# Designing a minibinder for a SpoVT-AbrB domain protein

The target is a SpoVT-AbrB domain-containing protein from Streptosporangiales.

Target sequence: MFVIRLGDGRLRVPRSLTSADGRLIGNAYVEIAPGEPDYERYLSEAITEEEAAERRRRWREDNDELERVFQAFKAEQE

Starting binder: GYYDILIIDEKEDTRLILLIDDDGKGYVAEVEKSISLEDILDGDYVIEKSKLNKASDEEIELAKKFRKLL

All structures and binding outcomes here are computed predictions, untested by experiment.

## The binder's first strand and the loop after its first helix

In round 1, Ile7Gln + Glu10Arg + Glu59Thr leaves the design a weaker predicted binder, so the starting design remains the parent sequence. In that parent, binder Ile7 rests against target Asn63 and Glu67, binder Glu10 sits near the like-charged Glu67, and binder Glu59 meets target Phe70. Arginine ought to suit an acidic neighbour, but the variant cannot be placed reliably on the target, so contacts cannot show what goes wrong.

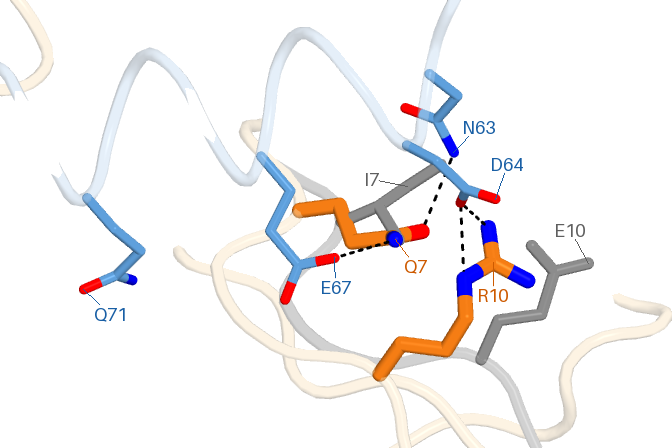
Ile7Gln and Glu10Arg near target Asn63, Glu67 and Gln71, with old side chains gray, new ones orange and target residues blue. Dashes in these pictures mark polar contacts in a single prediction; a bond that most other predictions lack is treated as absent in the text.

Round 2 examines Tyr2Phe + Val46Leu + Leu62Met. Predicted binding is enhanced, and this becomes the parent sequence. Binder Tyr2 hydrogen-bonds to the backbone of target Met1; Phe2, lacking the hydroxyl, instead lies against target Ile25 and bonds through its backbone to Asn27. Binder Val46 reaches only target Leu24, while the longer leucine also covers Leu17, Ile25 and Gly26. Burying this nonpolar patch may outweigh the loss at binder position 62, where methionine gives up leucine's contacts with target Val69, Phe70 and Phe73.

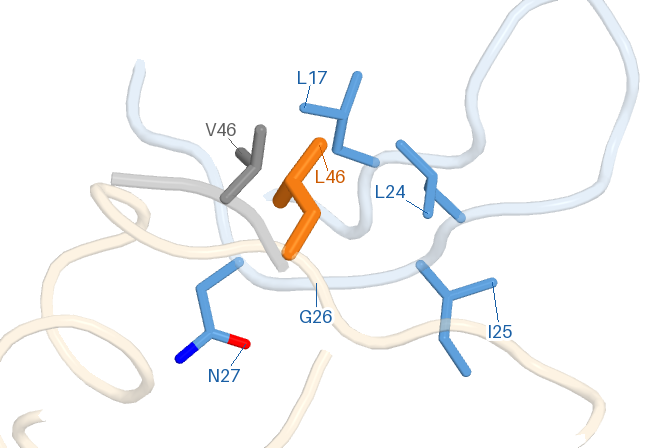
Val46Leu beside target Leu17, Leu24, Ile25 and Gly26.

In round 3, per the model, Gly1Asn + Gly43Leu + Leu46Val probably lowers affinity greatly, and the parent sequence stays. No dependable complex emerges. Valine presumably surrenders the reach of binder Leu46, and leucine may crowd the place where binder Gly43 grazes target Asn27. The backbone bond from binder Gly1 to target Ser16 could also be disturbed.

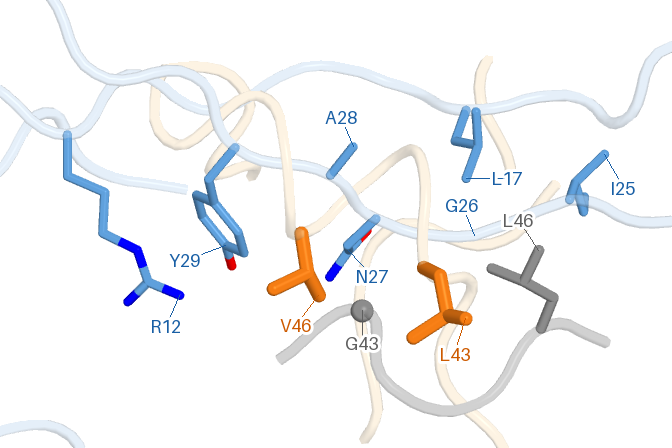
Leu46Val and Gly43Leu, superimposed on the parent's pose, near target Leu17, Ile25, Asn27 and Tyr29.

In round 4, Ile7Asn + Phe66Trp is likely about neutral for binding relative to the parent sequence, and is not kept. Binder position 7 trades contact with target Phe70 and a backbone bond to Asn63 for a hydrogen bond to Glu67. Binder Trp66 still meets target Leu66 and Val69, but no longer Phe70. The gains and losses may roughly cancel.

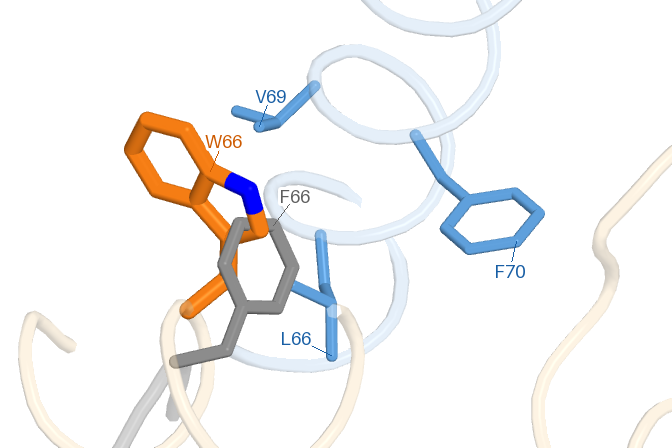
Phe66Trp with target Leu66, Val69 and Phe70.

If the binder undergoes Glu38Leu + Lys49Gln + Leu52Gly, as in round 5, its complex is expected to form far less readily. The variant has no reliable bound arrangement and is dropped. In the parent, binder Glu38 forms a salt bridge with target Arg60, while binder Lys49 and Leu52 lean on target Ile25. Leucine cannot supply that charge and glycine has no side chain to bury, so separate parts of the interface may suffer together.

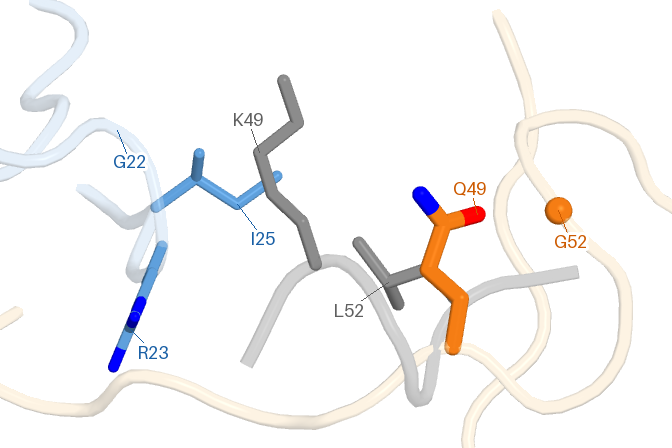
Lys49Gln and Leu52Gly, superimposed on the parent's pose, near target Gly22, Arg23 and Ile25.

## Charged and aromatic residues on the target's helical surface

In round 6, Asp9Glu + Glu10Arg + Met62Leu leaves the design a stronger predicted binder, and it becomes the parent sequence. Binder Asp9 only brushes target Phe70, whereas the longer Glu9 forms a salt bridge with target Lys74. Binder Arg10 turns a repulsion from target Glu67 into another salt bridge, and the restored binder Leu62 again meets target Val69, Phe70 and Phe73. Each is plausible, but none is tested alone. Glu10Arg also appears in the unsuccessful round 1, so matching that charge does not guarantee a gain.

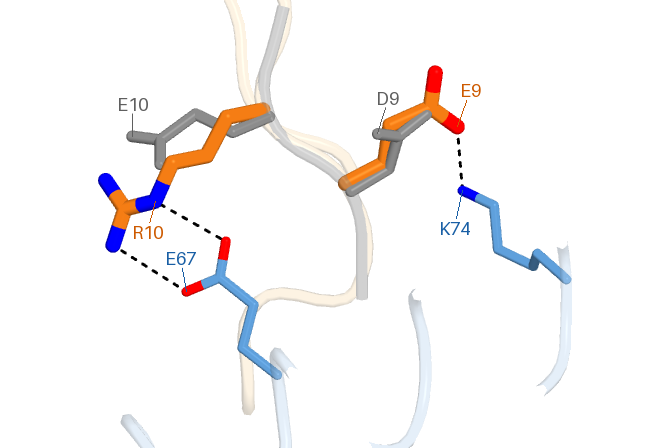
Glu10Arg and Asp9Glu with target Glu67 and Lys74, the earlier binder superimposed on the new pose.

Round 7 examines Leu37Glu + Asp42Glu + Glu48Leu. Modelled binding is sharply diminished, and the parent stands. Binder Leu37 lies against target Trp59, a contact that charged glutamate does not maintain. Binder Leu48 still touches target Leu24 but forfeits the salt bridge to Arg23, while binder Glu42 preserves the bridge to target Arg56. The binder also shifts, taking its Phe2 away from target Ile25, Gly26 and Asn27, so the damage may extend beyond the replaced sites.

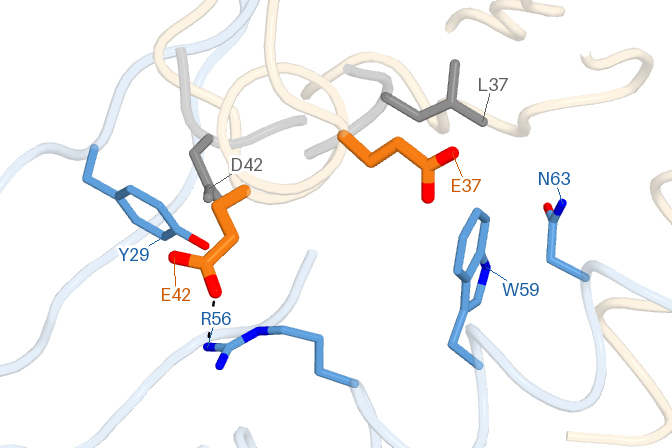
Asp42Glu and Leu37Glu near target Tyr29, Arg56 and Trp59.

In round 8, the model suggests that Leu6Gln + Ile8Ala + Glu58Ile lowers affinity, and the set is discarded. Binder Leu6 covers target Leu66 and Phe70, with binder Ile8 also on that ring. Polar glutamine and small alanine only skim this surface, a likely source of the decline. Binder position 58 contacts target Phe73 with either side chain.

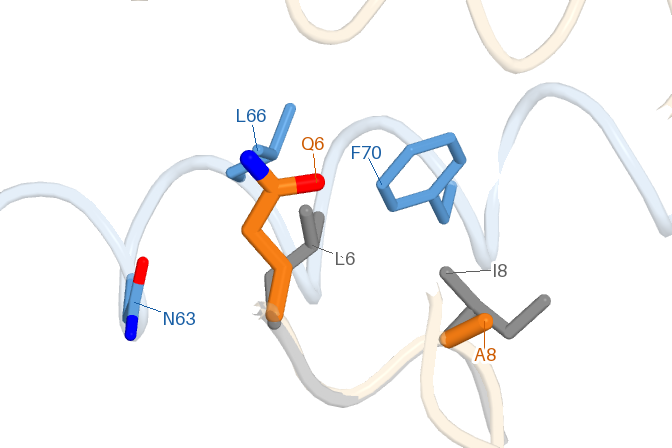
Leu6Gln and Ile8Ala with target Asn63, Leu66 and Phe70.

In round 9, Phe2Leu + Ile5Thr + Ile7Leu is predicted to be highly detrimental relative to the parent sequence, which is retained. The binder shifts, and its position 2 leaves target Ile25 and Gly26 for Pro14, Arg15 and Ser16. The backbone bond to target Asn63 passes from binder position 5 to 7, while binder Asp4 and Leu37 lose hold of target Trp59. Even modest replacements, taken together, can apparently misalign a strand.

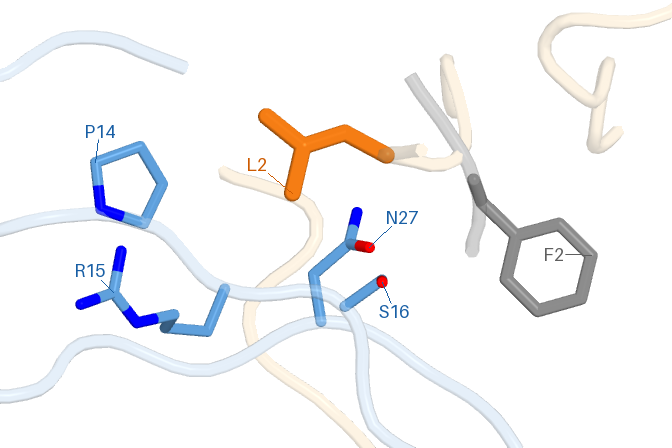
Phe2Leu near target Pro14, Arg15, Ser16 and Asn27, the earlier binder superimposed on the new pose.

If the binder undergoes Tyr3Gln + Asp42Asn, in round 10, its complex is expected to form more readily. This becomes the parent sequence. Binder position 3 has only marginal contact with target Met1 before and after. Binder Asn42 offers target Arg56 a hydrogen bond in place of a salt bridge, and binder Glu38 now pairs with that arginine as well as target Arg60. Binder Ile5 also regains a backbone bond to target Trp59. Removing a neighbouring acid may free Arg56 for its new partner, though the replacements' effects cannot be separated.

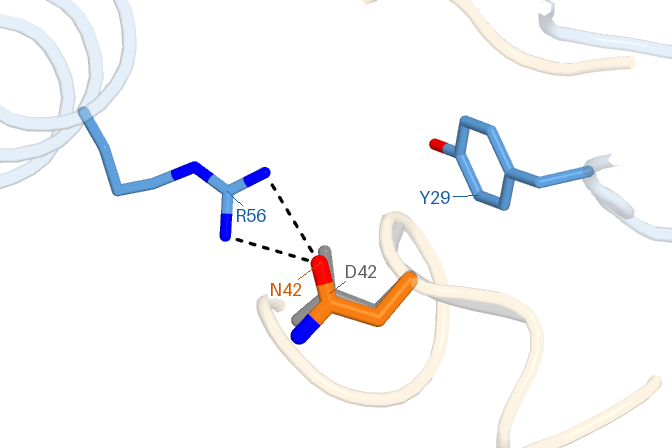
Asp42Asn beside target Tyr29 and Arg56.

## The binder's first helix and the surrounding contacts

In round 11, Ile8Ala + Leu37Glu + Ile40Leu leaves a much weaker predicted binder, which is not carried forward. Binder position 8 loses target Phe70 and a backbone bond to Lys74. Binder Glu37 abandons target Trp59 for a salt bridge with Arg60, and binder position 40 loses its faint contact with target Asn27. Hydrogen bonds from binder Asp4 and Ile5 to target Trp59 also vanish. The new charge pair seems a poor exchange for contact with the aromatic rings.

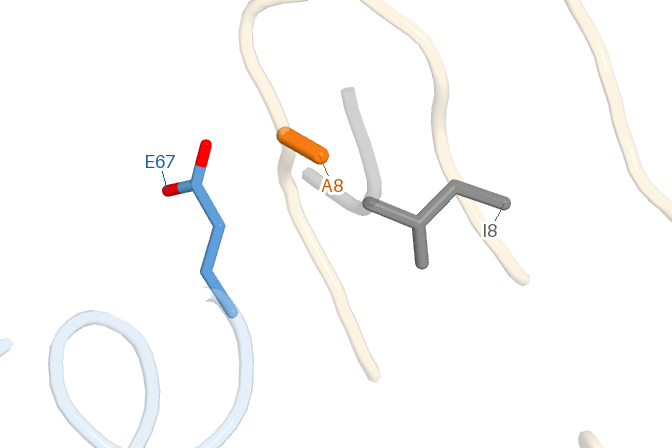
Ile8Ala near target Glu67, the earlier binder superimposed on the new pose.

Round 12 examines Gly43Ser + Ile47Met + Lys49Asp. Computed binding is greatly diminished, with no trustworthy placement on the target, and the parent stays. The backbones of binder Ile47 and Lys49 pair with those of target Ile25 and Arg23, respectively. New side chains, or the loss of flexible binder Gly43, could alter the loop shape that this pairing needs.

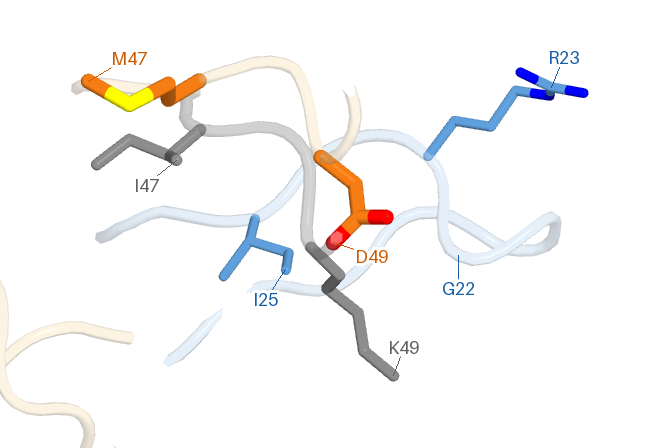
Lys49Asp and Ile47Met with target Gly22, Arg23 and Ile25.

In round 13, per the model, Glu38Asp + Asn42Leu + Glu58Val probably lowers affinity, so it is set aside. Binder Glu38 lies along target Trp59 and bridges to both Arg56 and Arg60; the shorter aspartate keeps only the Arg60 bridge. Binder Leu42 touches target Arg56, but its side chain cannot hydrogen-bond, while binder Val58 keeps contact with target Phe73. Reach, as well as charge, appears to matter around these arginines.

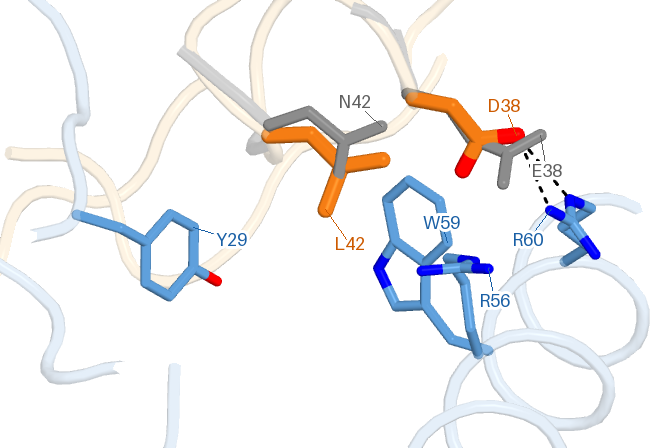
Glu38Asp and Asn42Leu near target Arg56, Trp59 and Arg60.

In round 14, Ile40Tyr + Leu41Phe + Ile47Tyr is expected to be severely detrimental compared with the parent sequence, and is rejected. Binder Leu41 normally sits against target Trp59 while its backbone bonds to Asn27 and Tyr29. Bulky rings here and nearby may spoil that fit, although the variant's placement is too uncertain to confirm crowding.

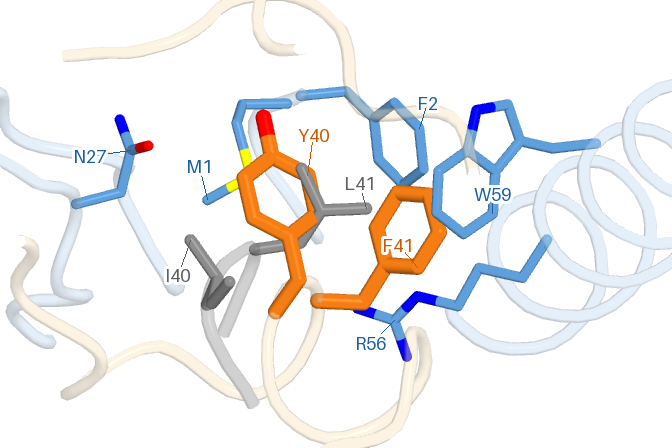
Leu41Phe and Ile40Tyr near target Met1, Asn27, Arg56 and Trp59.

If the binder undergoes Gly26Val + Leu41Gln + Leu70Gln, in round 15, its complex is predicted to form far less readily, and the parent is kept. Binder Gln41 retains the backbone bond to target Asn27 but loses Tyr29 and Trp59, and binder Gln70 lets go of target Asp62. Lost nonpolar packing is one possible cause. Binder position 26 has no lasting target contact either way, though valine there might strain the fold.

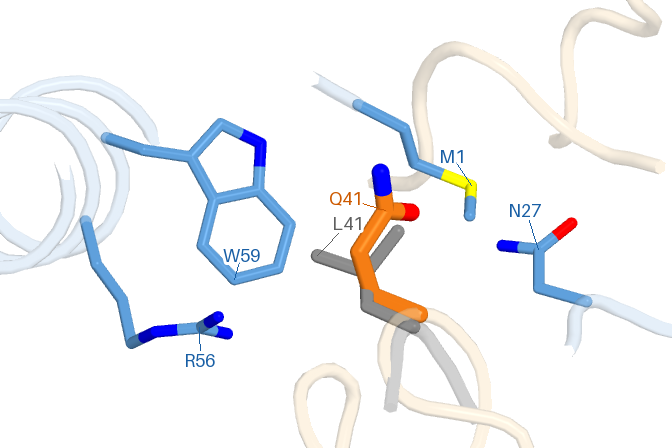
Leu41Gln with target Met1, Asn27, Arg56 and Trp59.

## The ends of the binder's first strand

In round 16, Gln3Phe + Arg10Asn leaves a far weaker predicted binder and is not adopted. Binder position 3 still only grazes target Met1. Binder Asn10 makes a hydrogen bond to target Glu67 where arginine provides a salt bridge and packing, and binder Leu18 loses target Phe70. The missing charge pair may contribute, but these small contact changes do not fully explain so large a drop.

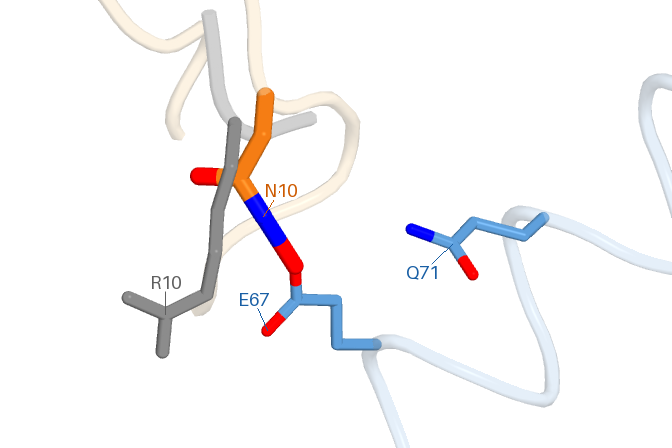
Arg10Asn beside target Glu67 and Gln71.

## The whole interface

The best design comes from round 10 and is predicted to bind far better than the start, with a confidently modelled interface. It carries Tyr2Phe + Tyr3Gln + Asp9Glu + Glu10Arg + Asp42Asn + Val46Leu.

Final binder: GFQDILIIERKEDTRLILLIDDDGKGYVAEVEKSISLEDILNGDYLIEKSKLNKASDEEIELAKKFRKLL

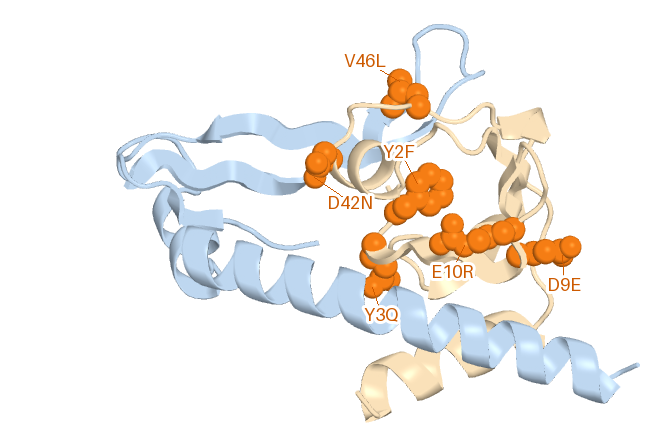
The final complex, with the target pale blue, the binder pale orange and side chains that differ from the start as orange spheres.

Because every round combines replacements, preferences at single positions remain inferences. The predictions favor nonpolar cover for the target patch around Leu24 and Ile25, supplied by binder Phe2, Leu46 and Leu52. They favor binder Leu37 and Leu41 against target Trp59, and binder Leu6, Ile8 and Leu62 around target Phe70. Nearby, binder position 66 appears to accept either phenylalanine or tryptophan.

Among polar contacts, the predictions favor long side chains of complementary charge: binder Glu9 for target Lys74, binder Arg10 for target Glu67, and binder Glu38 for target Arg56 and Arg60, with neutral binder Asn42 alongside. They disfavor sets that shrink the binder's nonpolar contact residues or make them polar, add aromatic bulk around its positions 40 and 41, or replace its Gly43 or Lys49 in the loop that pairs with the target backbone.